Interviewer: The target is [ribosomal protein bS18]-alanine N-acetyltransferase from Synechococcales: MVTGPAPLSLSDLAACLQLDQQALGGLWTESQWRTELQEASRPGVGLWQGEALVAMACGWLILDELHITVVAVDPQWRRLGLGQQVLAALLAEARGRAASRATLEVATGNGAARGLYARFGFRDAGIRRGYYRSGEDALIQWLDLRT

The starting nanobody, numbered sequentially along its chain, is: QVQLQESGGGLVQAGGSLTLSCAVSGLTSSLDYMGWFRQAPGKEREFVAAIDLDVGSTYYTDSVKGRFTISRDNAKNTVFLQMNSLKPEDTAVYYCAAQGGVLSVMSPHYQPYNYWGQGTQVTVSS

Predicted starting complex, target first:
Amino acid sequence: MVTGPAPLSLSDLAACLQLDQQALGGLWTESQWRTELQEASRPGVGLWQGEALVAMACGWLILDELHITVVAVDPQWRRLGLGQQVLAALLAEARGRAASRATLEVATGNGAARGLYARFGFRDAGIRRGYYRSGEDALIQWLDLRT
Amino acid sequence: QVQLQESGGGLVQAGGSLTLSCAVSGLTSSLDYMGWFRQAPGKEREFVAAIDLDVGSTYYTDSVKGRFTISRDNAKNTVFLQMNSLKPEDTAVYYCAAQGGVLSVMSPHYQPYNYWGQGTQVTVSS
């Protein structure tokens, strides 16, 4: 049974590093993850199968904006609505902290993620051409959290 | 573990056509989308095309639009790159790549593909 969503904290460091390796190929170092998990302005939420972290969403609260930095699901657990659940929880946390808008970046080829974000009401705001190291573009989207 | 194996490369005359295949094995249900990349001698690897494995939407780099088509089989175990109207500048090693589990990342240091094939050579003679 998947449990959560629940806030991520420093006690979850090893689980975040593991999911980061599985889904992201090592996006952040241990030192960077410590900063993400210790900073009050950097909320994160996770979903758990037993002691394993199977989905996470993280962001930075800057003024009244949530800048979503990561939404990731363990590849073995995809297509079960877990990405939707962690994203909804992160947005709720940001709303509870008076954020008025949220933004994210998604690879232009990731049609499933873009479809999910459209259902949340995210709208296109621009393209960062060649943004990712692979050379793929990133689509920039914004969501009005007050609606 | 996901493994990717390209095939279909070879020598072709300018103006010709070639179809590349990428066979996917292992835990294929873990994948969200796949792409093709290429690396010419002395150049960095560059993005060519991507396809979403659920909805089928496609994206192409500008230099191949209208000439290349990415597609997949119904079982999502093979992805194809149909290359038409080939030019000498299309000469490169072509790599298949795949990604799963990532919806968003805000980092220019990130590359979104978890799995890579070993590559297949395409040579376009003038």

Designer: All the structures and binding effects here come from computation, not measurement.

Interviewer: The first round is S104->V in the binder's CDR3. The serine sits against target V71, pairs backbones with it, and hydrogen-bonds to target Y117 and the E105 backbone. How does the variant rank against the parent?

Designer: Below it in predicted binding, so the parent stays. The binder cannot be placed reliably. Valine adds bulk and has no hydroxyl, which probably suits this polar spot poorly.

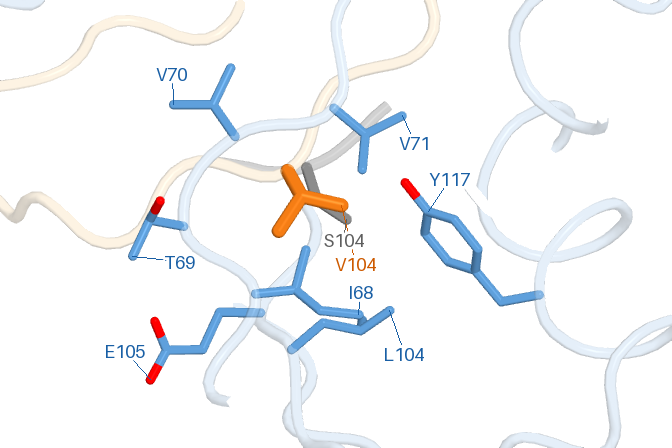
S104->V near target V71, E105 and Y117, with the old side chain gray, the new one orange and target residues blue. The close-ups each come from a single predicted structure, whose polar contacts are dashed; the text counts only contacts that most of the models share.

Interviewer: Would Y33->N be a step backward? This CDR1 tyrosine rests on target G109 and N110.

Designer: No, a large predicted step forward, and it becomes the parent. Asparagine keeps touching target N110 and hydrogen-bonds to it and to the G111 backbone. A compact amide seems to match these polar groups better than a ring does. Binder A50 and Y59 also settle against target G109, though hydrogen bonds from binder D52 and Y59 are lost.

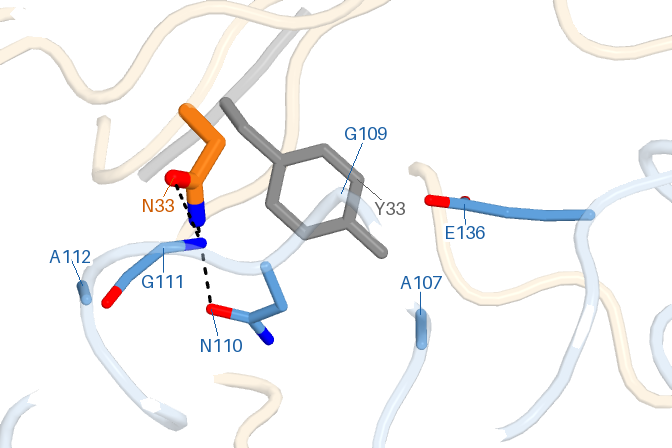
Y33->N beside target G109, N110 and G111.

Interviewer: N33->L + S104->Y replaces that asparagine and the serine bonded to target E105 and Y117. Which way does affinity move?

Designer: Sharply downward in the prediction, and no trustworthy pose emerges. Leucine cannot make the amide's hydrogen bonds, and tyrosine may crowd the serine's site. Either could be responsible; neither is kept.

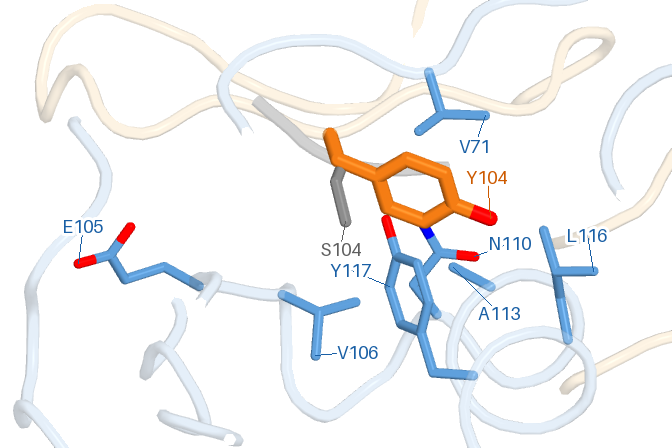
S104->Y with target V71, E105 and Y117.

Interviewer: Next is S104->Y + Y110->Q. Besides the serine, this replaces a CDR3 tyrosine lying against target L24, L27 and Y132, with hydrogen bonds to the L24 and R133 backbones. Is it a poorer binder?

Designer: Yes, predicted to be far poorer, so we drop it. The binding geometry is uncertain. Glutamine would probably cover that hydrophobic patch less well, but its effect cannot be separated from the serine's loss.

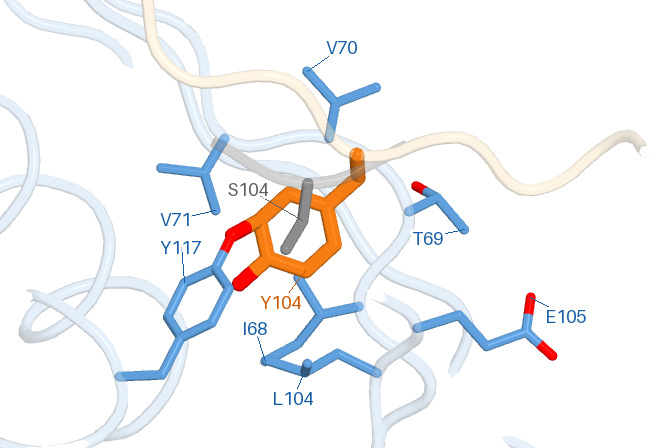
S104->Y among target T69, V71, E105 and Y117.

Interviewer: What about M106->D + N114->M, both in CDR3? The methionine touches target W60, T69 and E105, and the asparagine bonds to the target's A23 backbone. Worth it?

Designer: Not for binding; little change is expected, and the parent stays. Aspartate keeps the backbone pairing with target T69 and gains a hydrogen bond to Y131, but leaves W60 and sits near the like-charged E105. The new methionine only grazes the target around A23. Gains and losses may cancel.

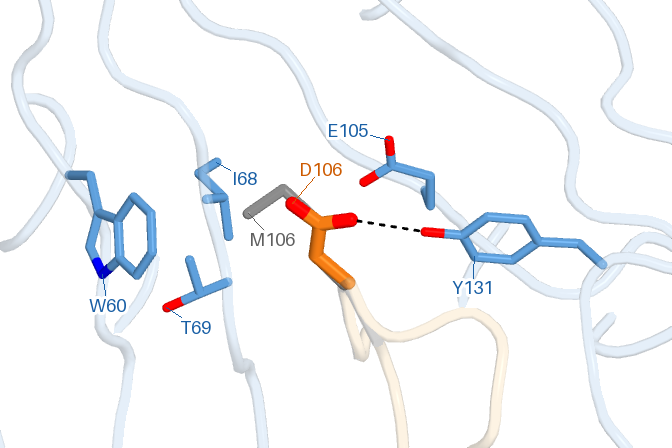
M106->D near target W60, T69, E105 and Y131.

Interviewer: Where does S30->R + M106->R rank? The CDR1 serine touches target P75, and the methionine again starts against W60, T69 and E105.

Designer: Above the parent in predicted binding, and both changes carry forward. Binder R30 still touches target P75. Binder R106 keeps the T69 backbone pairing and adds a hydrogen bond to target H67 and a salt bridge with E105, although target R128 is close. The salt bridge is a plausible reason, but neither change is tested alone.

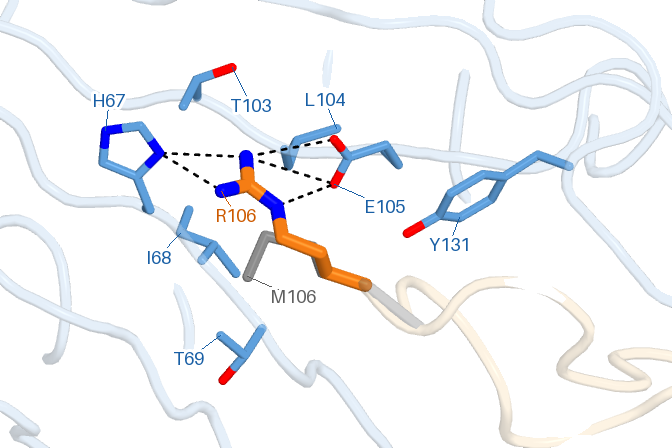
M106->R with target H67, T69 and E105.

Interviewer: Is Y59->E + G100->T a step backward? The CDR2 tyrosine lies against target G109, G111 and R114, while the CDR3 glycine only brushes A23 and P75.

Designer: No, a predicted step forward, giving a new parent. Glutamate forms a salt bridge with target R114, and threonine rests on P75. CDR1 shifts its contacts too, giving up backbone bonds to target R78 and gaining one to Q76. Charge pairing and added packing could both contribute.

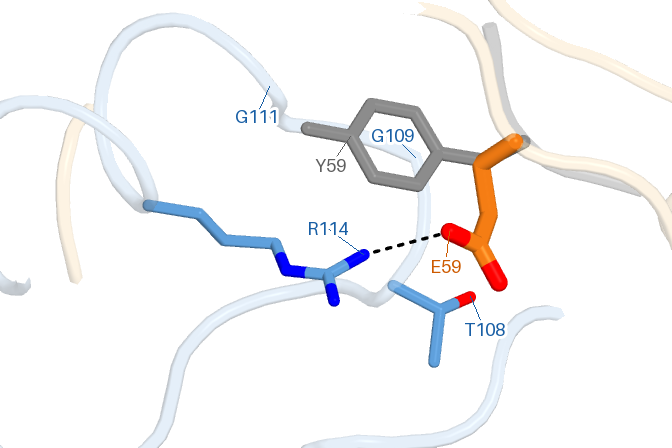
Y59->E beside target G109, G111 and R114.

Interviewer: Now N33->R + E59->Y. The asparagine bonds to target N110 and the G111 and A112 backbones, and the glutamate pairs with R114. What happens to affinity?

Designer: It likely drops steeply, so the parent stands. Arginine reaches target E136 for a salt bridge and bonds to the G109 backbone, while tyrosine lies on G109 and G111. Those contacts apparently cannot make up for losing the asparagine's bonds and the R114 pairing.

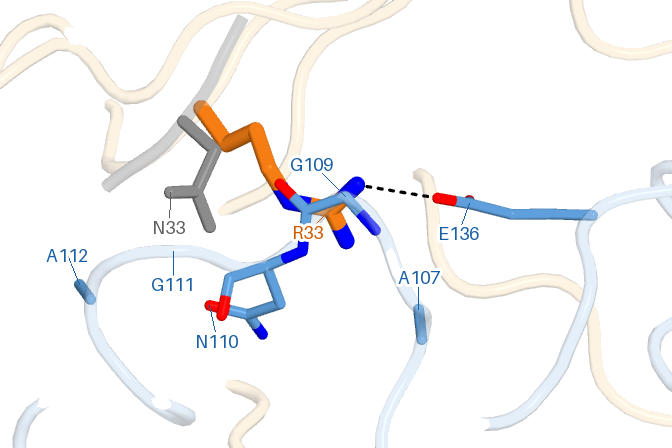
N33->R near target G109, N110 and E136.

Interviewer: Does S104->E + R106->Q make a poorer binder? The serine bonds to target Y117 and the E105 backbone, and the arginine engages H67, T69 and E105.

Designer: Yes, much poorer by prediction, and it is discarded. There is no dependable pose. I suspect that putting a longer, acidic side chain near target E105 while removing its positive partner is unfavorable.

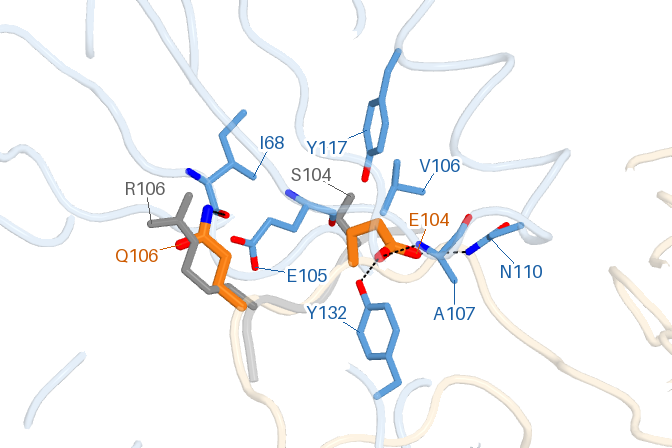
S104->E + R106->Q with target E105, Y117 and Y132.

Interviewer: Consider P108->E + H109->K in CDR3. The proline leans on target Y131, and the histidine pairs backbones with it. Worth making?

Designer: Probably not; binding is predicted to fall a long way, and the parent remains. Glutamate still touches target Y131, but lysine's backbone bonds to R133 instead. Binder V105 loses target L27, and binder Y110 loses its bond to L24. Without proline's rigidity the loop may sit differently, though the contacts don't fully explain so large a drop.

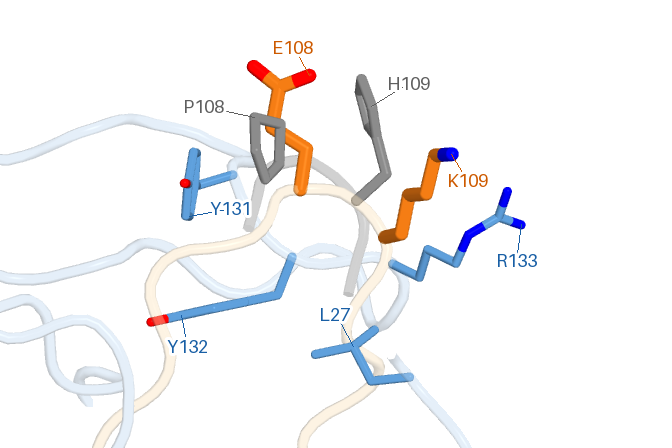
P108->E + H109->K beside target Y131, Y132 and R133.

Interviewer: How does S104->F rank on its own, replacing the serine that meets target V71, E105 and Y117?

Designer: Far below the parent in predicted binding, with no reliable placement, so it is not kept. This isolates position 104: a large ring without hydrogen-bonding ability seems a poor substitute for a small hydroxyl.

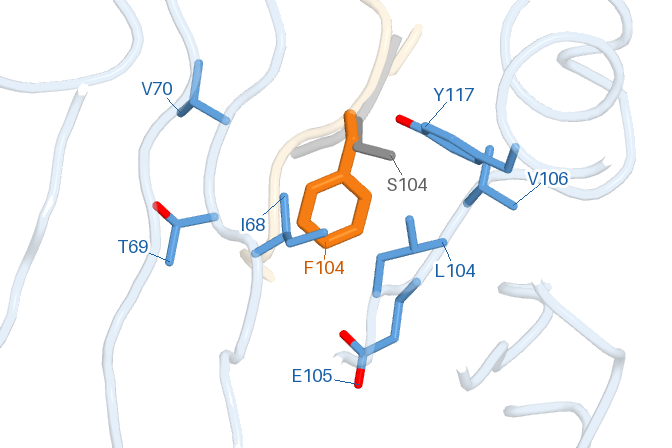
S104->F among target I68, E105 and Y117.

Interviewer: Would S29->E + S104->M be a step backward? Binder S29, in CDR1, touches target P75 and Q76, and S104 has its bonds to E105 and Y117.

Designer: Yes, modelled binding worsens greatly, and we keep the parent. Glutamate retains only target P75. Methionine keeps the V71 backbone pairing and packs widely, reaching target I68, T69 and L104, but the serine's other hydrogen bonds vanish. Extra packing seems not to replace them, though S29->E may share the blame.

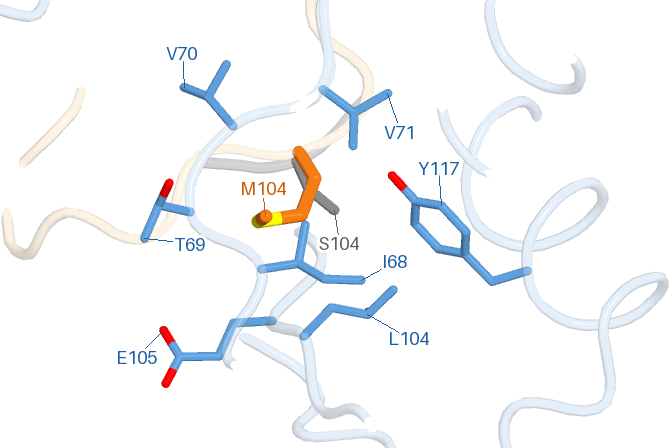
S104->M against target I68, T69, V71, L104 and Y117.

Interviewer: Then G101->E + R106->K. The CDR3 glycine pairs backbones with target V73, and the arginine bonds to H67 and E105. Which direction for affinity?

Designer: Steeply downward, the prediction says, so both are dropped. The pose is unresolved. Lysine preserves the charge but has fewer hydrogen-bonding options, and a side chain at 101 may disturb a close backbone approach.

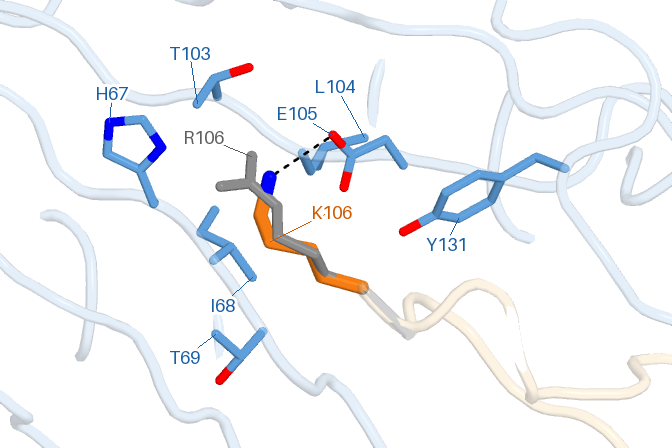
R106->K near target H67, T69 and E105.

Interviewer: Is N33->D + G101->D a poorer binder? These residues bond to the target's N110 to A112 stretch and its V73 backbone, respectively.

Designer: Yes, far poorer in the prediction, and the parent holds. No convincing arrangement appears. Aspartate resembles asparagine in size but lacks its side-chain hydrogen-bond donor, and the glycine is lost again. Either might account for it.

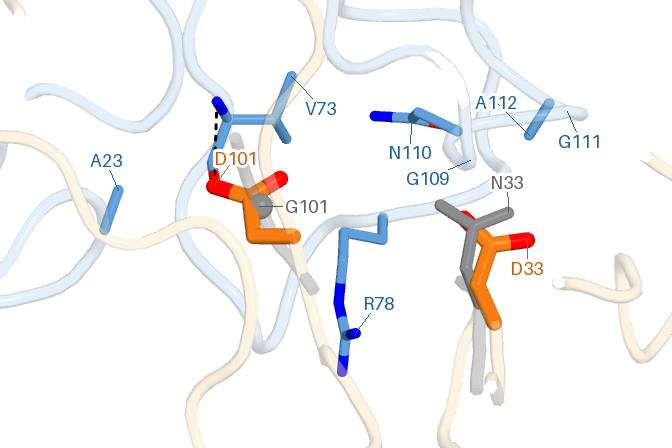
N33->D + G101->D with target V73, N110, G111 and A112.

Interviewer: And S107->V + Y110->G in CDR3? The serine's backbone bonds to target Y131, and the tyrosine covers L24, L27 and Y132. Worth it?

Designer: Probably not; a large fall in binding is expected, so the parent is unchanged. Valine keeps the backbone bond and touches target L27. Glycine keeps only the backbone pairing with R133. Losing the ring's hydrophobic contact is the likeliest cause, though it isn't isolated.

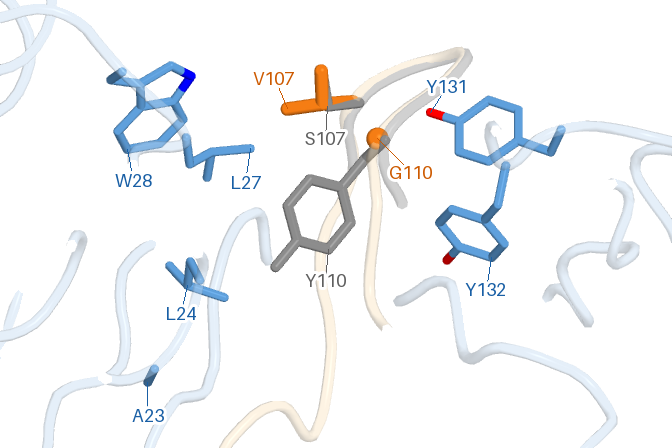
S107->V + Y110->G near target L24, L27, Y131 and Y132.

Interviewer: Which design comes out best overall?

Designer: The one carrying S30->R + Y33->N + Y59->E + G100->T + M106->R. It has a confidently modelled interface and is predicted to bind far better than the start: QVQLQESGGGLVQAGGSLTLSCAVSGLTSRLDNMGWFRQAPGKEREFVAAIDLDVGSTEYTDSVKGRFTISRDNAKNTVFLQMNSLKPEDTAVYYCAAQTGVLSVRSPHYQPYNYWGQGTQVTVSS

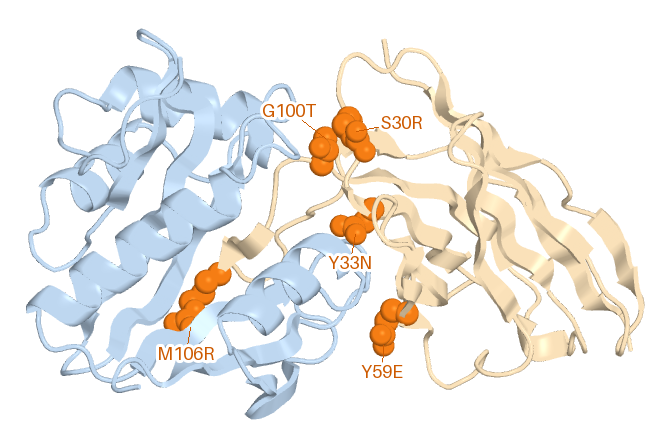
The final complex, with the target pale blue, the binder pale orange and the changed side chains as orange spheres.

Interviewer: So what does this target want from a binder?

Designer: The predictions favor a CDR3 that pairs backbones with target T69, V71, V73, Y131 and R133. Within that loop, they favor a small hydroxyl at binder 104 for target E105 and Y117, and an aromatic at binder 110 over target L24, L27 and Y132. Outside it, the clearest preference is a compact, neutral amide at binder 33 for target N110 to A112.

Complementary charges also appear useful: binder R106 with target E105, binder E59 with target R114, and binder D32, D52 and D54 around target R78 and R79. Binder T100 adds packing on target P75. The support for R30, E59, T100 and R106 comes from paired changes, so their individual value is uncertain.

The predictions argue most firmly against larger side chains at binder 104. More tentatively, they discourage acids at 101, removing the ring at 110, replacing the proline and histidine at 108 and 109, and trading well-placed hydrogen bonds for bulk.